User: The target is the protocatechuate 3,4-dioxygenase alpha subunit from Lentzea.

Target sequence: MTEATPGQTVGPFFHHALAYPGDSELVPFGAAGSVVLHGHVYDGAGDPVPDAMIEIRQADASGVVPAVGGSLRRRGSAFTGWGRCCTDAAGHYWFSTVEPGLPFFAVTVFARGLLDRLFTRIYLPDATDAVDGLVATRETDGRLRFDIHLQGPSETVFFTFPRT

Starting minibinder: DPPKETMVFIRPIKATSLDELVQEAIKLVRKELGSIEVDPDIELDEEENKVEFNVYSYKKKSTYHVRARKNGPKKVALLIEQQ

This is the structural model for those sequences.
């Protein structure tokens, strides 16, 4: 039997960990110099997944990773490098952010029915060492698009961790 | 409750005032949502080059909150959130 991508079933309290309004705005939506990262989450049948949560972590535009747990209050100048977004009814997620100077987003996916959370990266289109299949598409309006396929023939490449 | 929908766009725009930004944003929203009623209670934020307002979509039979913010001299960032 072929092993599926390792996952952890999110417990009965998953809804308590859902993203709050504003958690997807690493910078205020529409701020000068900002970029939108967005896409859809699909299951193995190709259907949208409306109860997924996407977490990203990133460096700032200069490639500096913000200090964990030492974030300043956001007053239009603080950048935490961290965001969360729950998918909508169509499986859509979005983030307002800046293009990271370390040219990828570190991504964690939570969804009902996964054995464990899933890890991946989303690389900027111009990243020189990008993993094949993990490169975002630059849309004509400047948005970055990346669709996440949890299982199936188009499954996104996820990082696999040994079970303990 | 019914599922909530959120749309995010970056679009070219010609607006030199917040009043023009409102009018252009309404045009963009109508392209996405069809026929709409615009709530006349419109919030203007000159410091952030941002306008916010609600619309009712007859096609979607739902109210949406709209945030439109200039994202450069010729661009608008548009967020349309189902309420």
């Amino acid at each position: 039997m072929t092993e599926a991508t390792p996952g952890q079933t999110v417990g009965p309290f998953f809804h308590h960990a859902l993203a709050y309004p504003g958690d997807s705005e690493l910078v205020p939506f529409g701020a000068a110099g900002s970029v939108v990262l967005h896409g859809h989450v699909y299951d193995g049948a190709g259907d949208p997944v409306p109860d997924a949560m996407i977490e990203i972590r990133q460096a700032d535009a200069s490639g500096v990773v913000p200090a964990v747990g030492g974030s300043l209050r956001r007053r239009g100048s603080a950048f935490t490098g961290w965001g969360r977004c729950c998918t909508d009814a169509a499986g859509h997620y979005w983030f307002s952010t800046v293009e990271p100077g370390l040219p990828f987003f570190a991504v964690t996916v939570f969804a009902r029915g996964l054995l464990d959370r899933l890890f991946t990266r989303i690389y900027l289109p111009d990243a020189t060492d990008a993993v094949d299949g993990l490169v975002a598409t630059r849309e004509t309006d400047g948005r970055l698009r990346f669709d996440i396929h949890l299982q199936g023939p188009s499954e996104t490449v996820f990082f696999t961790f040994p079970r303990t | 409750d019914p599922p909530k929908e959120t749309m995010v766009f970056i679009r070219p725009i010609k607006a030199t005032s917040l009043d023009e930004l409102v009018q252009e944003a309404i045009k963009l929203v109508r392209k996405e949502l069809g026929s709409i009623e615009v709530d006349p209670d419109i919030e203007l934020d000159e410091e952030e080059n941002k306008v916010e307002f609600n619309v009712y979509s007859y096609k979607k039979k739902s109210t949406y909150h709209v945030r439109a913010r200039k994202n450069g001299p010729k661009k608008v960032a548009l967020l349309i959130e189902q309420q």

Advisor: All structures and binding effects here are computed estimates that only experiments could confirm.

User: Would you expect V8R, F9I and I10D to help this binder engage the target?

Advisor: No, they should hinder engagement. They put two charges into a hydrophobic stretch of the binder's first strand. Neither version has a reliably predicted binding position, though, so the comparison is uncertain and contacts cannot explain it.

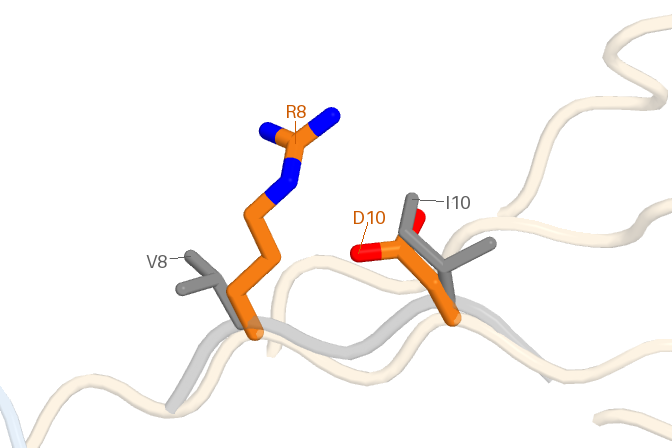
V8R and I10D, with the old binder laid onto the new pose, old side chains gray, new ones orange, and no target residues (blue in other close-ups) near enough to draw. In every panel, a dashed line is a polar contact in that particular model; the text follows the consensus of the predictions, so the two can differ.

User: Is the P3R, E5L, P40S variant a stronger binder?

Advisor: Yes, it is predicted to be far stronger, and it now docks convincingly. In the binder's opening loop, Arg3 rests against the target's Asp88 and Ala89, and Leu5 against Ala89 and Ala90. Ser40 makes no lasting contact. Leucine plausibly suits those alanines better than glutamate, which could also be repelled by Asp88, but no swap is tested alone. This design becomes the current lead.

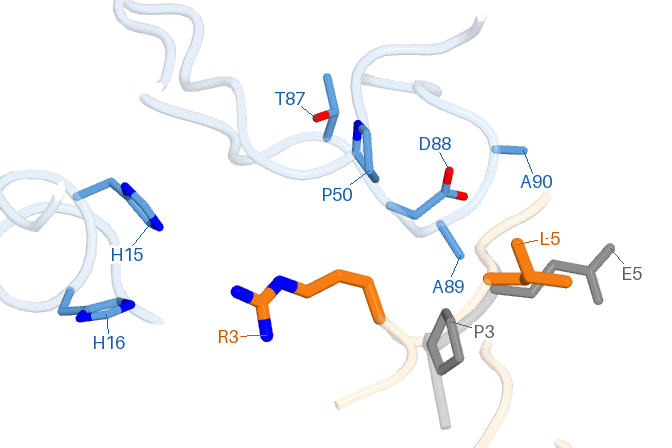
P3R and E5L near the target's Asp88, Ala89 and Ala90.

User: Will the target be bound less tightly after R3Y, V8A and R67L?

Advisor: Yes, far less tightly, by prediction, and the docking becomes unreliable. In the current lead, Arg3 meets the target's Asp88 and Ala89, and Arg67 forms a salt bridge with its Glu25. Binder Val8 nestles among the target's Phe29, Val36 and Trp94, with a backbone hydrogen bond to Arg143. Alanine would fill less of that hydrophobic patch, one possible cause.

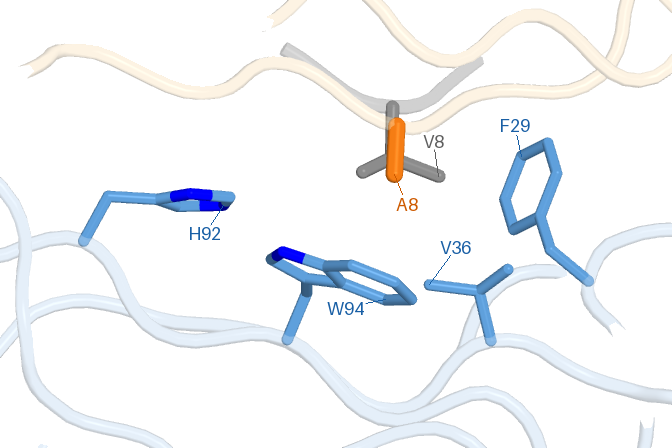
V8A beside the target's Phe29, Val36, His92 and Trp94.

User: With R11H, N71H and L78Y, is binding tightened or loosened?

Advisor: Loosened, by the look of the prediction. Binder position 11 loses its salt bridge to the target's Asp141, though also its closeness to the like-charged Arg143. Asn71, in the fifth strand, hydrogen-bonds to the backbone of target Gly30 and Ala31; histidine keeps only the Gly30 bond and leans on Ser34. Tyr78 just grazes target Phe29, as leucine does. Binder Lys75 gains a bond to Asp141's backbone, apparently too little compensation.

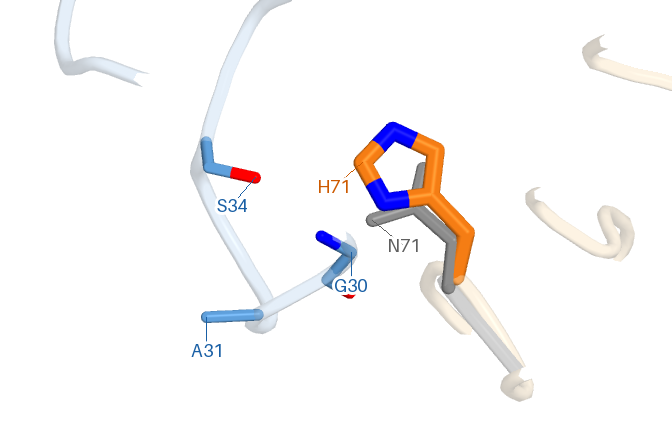
N71H next to the target's Gly30, Ala31 and Ser34.

User: Would you expect V8A, R11M and R69E to help engagement?

Advisor: No, they should hinder it severely, leaving no credible docking. Besides shrinking Val8 and removing Arg11's charge, they replace binder Arg69, which hydrogen-bonds to the backbone of target Phe29 and lies along Gly30 and Ala31. Glutamate cannot donate such a bond. Both V8A designs fare badly, which casts suspicion on that swap without isolating it.

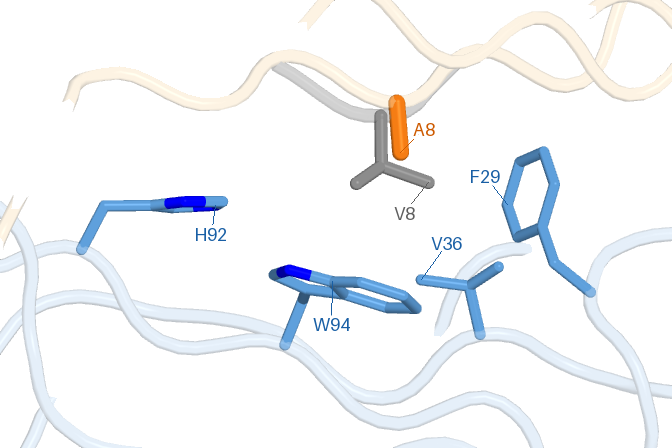
V8A, laid onto the earlier design's pose, with the target's Phe29, Val36 and Trp94.

User: Is the Y58L, R67L, E81Q variant a stronger binder?

Advisor: Yes, stronger in the prediction. Binder position 67, in the fifth strand, trades its salt bridge with target Glu25 for hydrophobic contact with Phe29. Positions 58 and 81 stay off the target, while binder Val8 and Arg69 lose touch with Val36 and Ala31, respectively. Covering an aromatic ring may be worth more than that ion pair. All three swaps join the current lead, so R67L is tolerable despite its earlier showing.

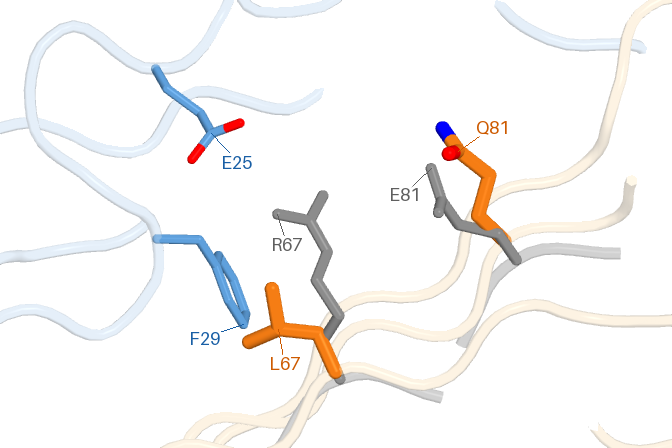
R67L and E81Q, shown with the target's Glu25 and Phe29.

User: Will the target be bound less tightly after P2K, N49G and A77F?

Advisor: No, about equally tightly, as modelled. Binder Ala77, in the sixth strand, touches target Phe29, and phenylalanine extends that contact to Gly30 and Val36. Binder Arg69 regains Ala31, while positions 2 and 49 have no persistent contact either way. A large ring evidently fits, but the added contact brings no clear gain, and the current lead stays.

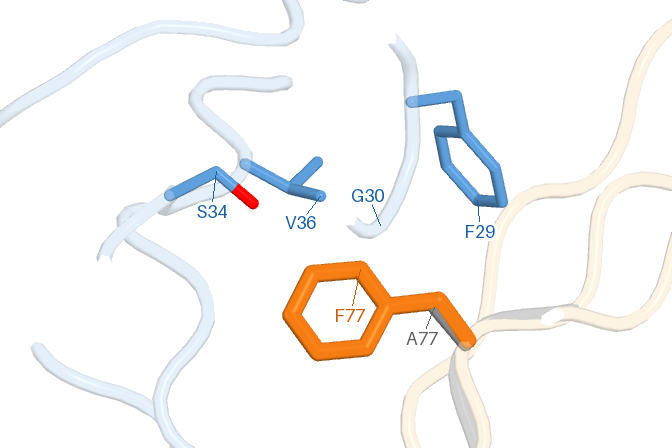
A77F among the target's Phe29, Gly30, Ser34 and Val36.

User: With I13S, L28E and L44E, is binding tightened or loosened?

Advisor: Tightened, the prediction suggests. These binder positions lie in a loop, the helix and the third strand, and none holds onto the target before or after. Binder Arg11 loses both its salt bridge to target Asp141 and its proximity to Arg143. The contacts do not clearly explain the gain. This design becomes the current lead.

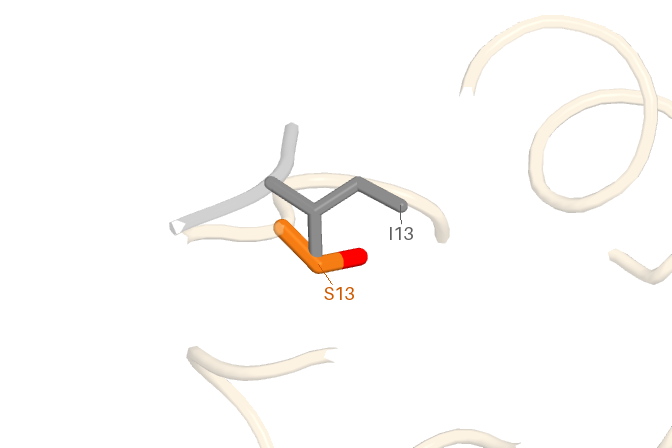
I13S, with no target residue close enough to draw.

User: Would you expect L5Q, I10V and A77G to help engagement?

Advisor: No, they should hinder it greatly. Binder Gln5 gives up leucine's hold on target Ala89 and Ala90 and merely brushes Asp88. Gly77, lacking alanine's methyl group, hardly reaches target Phe29. Val10 keeps isoleucine's contacts with target Asp141 and Arg143. Lost nonpolar contact at positions 5 and 77 is the likeliest explanation.

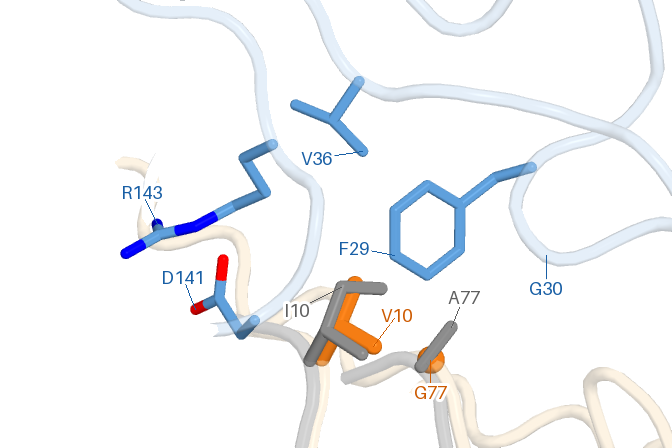
I10V and A77G with the target's Phe29, Val36, Asp141 and Arg143.

User: Is the L5M, F9L, L78A variant a stronger binder?

Advisor: No, it is predicted to be weaker. Binder Met5 only skims target residues Asp88 to Ala90, suggesting that a flexible chain sits less snugly than branched leucine. Position 9 loses its faint touch on target Phe29 but keeps one on Arg143, and position 78 still grazes Phe29. Binder Arg11's salt bridge to Asp141 returns, with its closeness to Arg143, and Lys75 bonds to Asp141's backbone, without rescuing the design.

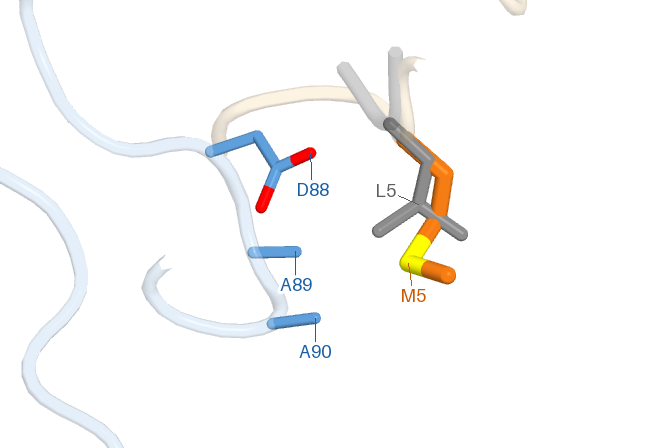
L5M beside the target's Asp88, Ala89 and Ala90.

User: Will the target be bound less tightly after R3H, K70G and K75E?

Advisor: Yes, much less tightly, according to the prediction. Binder His3 keeps arginine's Asp88 contact and backbone bond with Ala89, adds a hydrogen bond to target Asp51, and avoids the like charge of Arg112. However, binder positions 70 and 75 lose light contacts with target Gly30 and Asp141, and Asn71 loses its bond to Gly30. Those losses, or removing positive charge near target aspartates, may outweigh the gains.

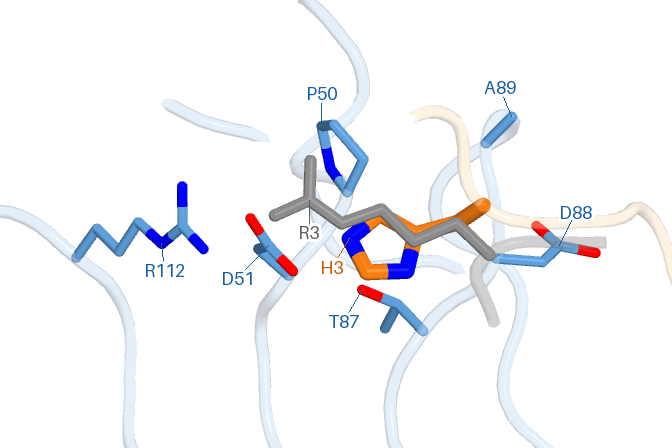
R3H near the target's Asp51, Asp88, Ala89 and Arg112.

User: With L5P, A77V and L79Q, is binding tightened or loosened?

Advisor: Greatly loosened, by the look of the model, which finds no dependable placement. Proline removes Leu5's reach toward target Ala89 and Ala90 and constrains the backbone. Glutamine puts a polar group where binder Leu79 covers the target's Phe29 and Trp94. Either could be responsible, as could valine's branching at position 77, beside Phe29.

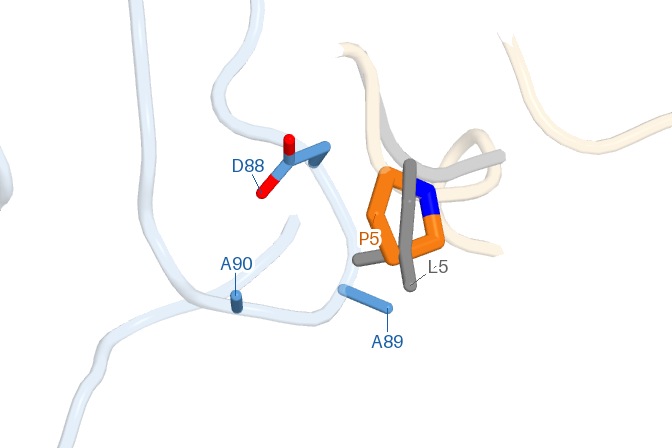
L5P by the target's Asp88, Ala89 and Ala90.

User: Would you expect R3M, L5N and K70F to help engagement?

Advisor: No, they should hinder it badly. Binder Met3 touches target Pro50 and Asp88 but loses the backbone pairing with Ala89. Asn5 meets Asp88 and bonds to Ala89's backbone, in place of leucine's contact with both alanines. Phe70 brushes target Gly30, as lysine does. The new hydrogen bond seems a poor substitute for the loop's previous fit.

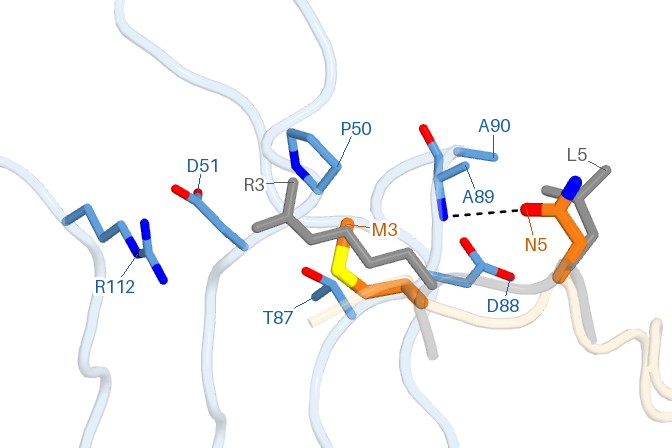
R3M and L5N with the target's Pro50, Asp88, Ala89 and Ala90.

User: Is the K4S, F9N, L78Q variant a stronger binder?

Advisor: No, it is predicted to be far weaker, with no trustworthy docking. The replaced residues have only slight contacts: binder Lys4 with target Asp88, Phe9 with Phe29 and Arg143, and Leu78 with Phe29. These hardly explain so large a drop. Phe9 and Leu78 may instead support the binder's fold, which polar replacements could unsettle.

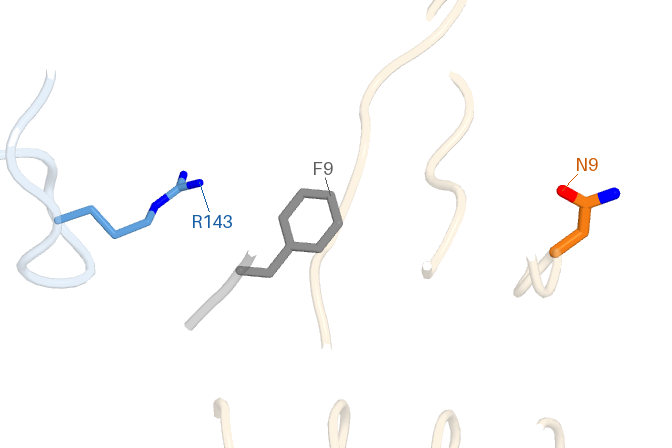
F9N, laid onto the earlier design's pose, near the target's Arg143.

User: Will the target be bound less tightly after L5K, A77V and L78I?

Advisor: Yes, far less tightly in the prediction, and its position becomes uncertain. Lysine brings a charge to where binder Leu5 meets target Ala89 and Ala90. The other swaps add branching close to the backbone beside target Phe29. Since phenylalanine is tolerated at 77, size alone is unlikely to be the trouble there.

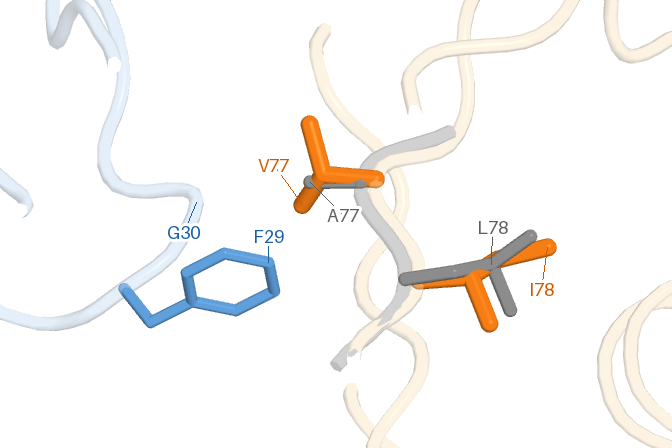
A77V and L78I beside the target's Phe29 and Gly30.

User: With L5Y, T6I and R69Y, is binding tightened or loosened?

Advisor: Sharply loosened, it appears, with no convincing complex predicted. Binder Thr6 makes backbone hydrogen bonds to target Asp88 and His92 and rests on Trp94; isoleucine could keep those bonds only if the strand stays put. The tyrosines replace Leu5 at the target's alanines and Arg69, which bonds to Phe29's backbone. Their rigid rings may fit poorly, but the effects cannot be separated.

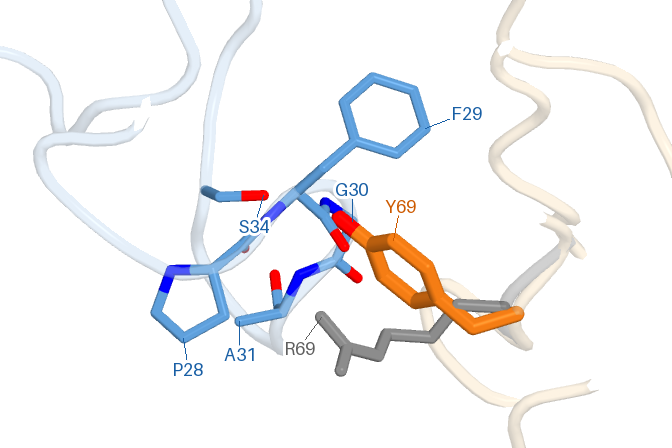
R69Y, laid onto the earlier design's pose, with the target's Phe29, Gly30 and Ala31.

User: Would you expect R3L, I10L and L79F to help engagement?

Advisor: No, they should hinder it. Binder Leu10 still meets target Asp141 and Arg143, Phe79 still covers Phe29 and Trp94, and Lys75 gains a bond to Asp141's backbone. Leu3 keeps contact with target Asp88 but loses the backbone bond to Ala89, making it the most visible suspect despite escaping Arg112's like charge.

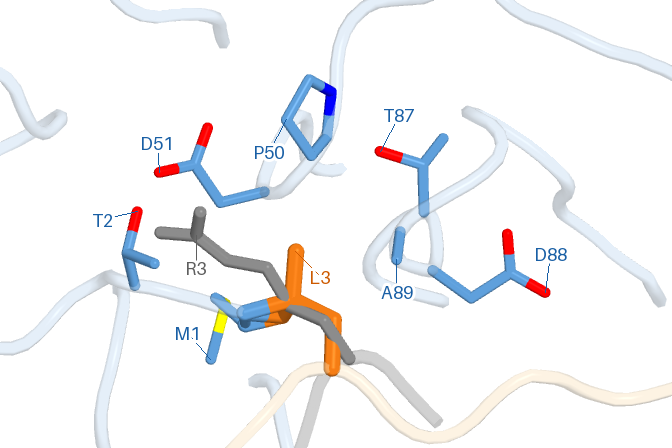
R3L near the target's Pro50, Asp51, Asp88 and Ala89.

User: Is the R3K, L5Y, L78Q variant a stronger binder?

Advisor: No, it is predicted to be far weaker and has no settled placement. Lysine preserves binder Arg3's charge near target Asp88, but tyrosine displaces Leu5 from the alanines, and glutamine replaces Leu78 at the edge of target Phe29. L5Y and L78Q each appear in another poor design, so this says little about lysine itself.

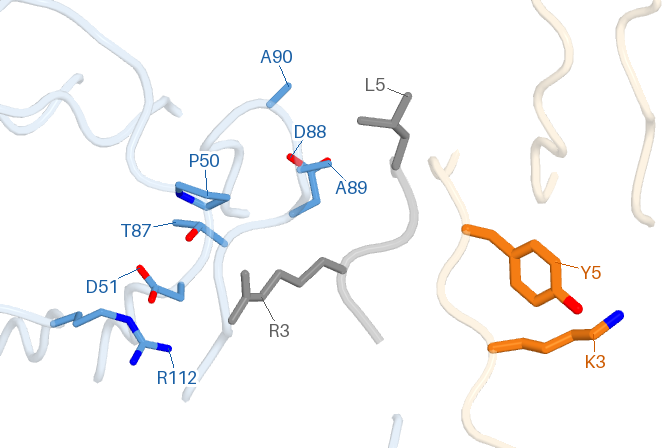
R3K and L5Y, laid onto the earlier design's pose, with the target's Asp88, Ala89, Ala90 and Arg112.

User: Which design is best overall, and what does this target want?

Advisor: The eighth design is best, carrying P3R, E5L, I13S, L28E, P40S, L44E, Y58L, R67L and E81Q. It is predicted to bind far better than the start, with a confidently modelled interface.

Final sequence: DPRKLTMVFIRPSKATSLDELVQEAIKEVRKELGSIEVDSDIEEDEEENKVEFNVYSLKKKSTYHVLARKNGPKKVALLIQQQ

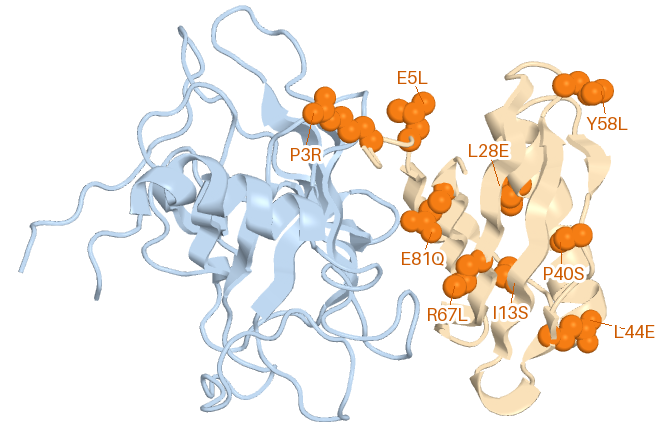
The final complex, with the target pale blue, the binder pale orange and side chains that differ from the start as orange spheres.

The predictions favor hydrophobic cover for the target's Phe29 and Trp94. Binder Val8 and Leu79 touch both, with Val8 also reaching Val36, while Leu67 and Ala77 flank Phe29.

They also favor Arg3 and Leu5 against the target's loop from Asp88 to Ala90. Every design replacing either fares worse, although always alongside other swaps.

Hydrogen bonds complete the interface. The binder's backbone bonds to target Asp88 and His92 at Thr6, and to Arg143 at Val8, with Ile10 lying against Asp141 and Arg143. Binder Arg69 and Asn71 bond to the target's backbone from Phe29 to Ala31, so side chains able to donate hydrogen bonds look suitable there.

The predictions argue against shrinking Val8 or Ala77, and against polar replacements for Leu5, Phe9, Leu78 or Leu79. Salt bridges to the target's Glu25 and Asp141 appear dispensable, and extra contacts alone do not promise tighter predicted binding.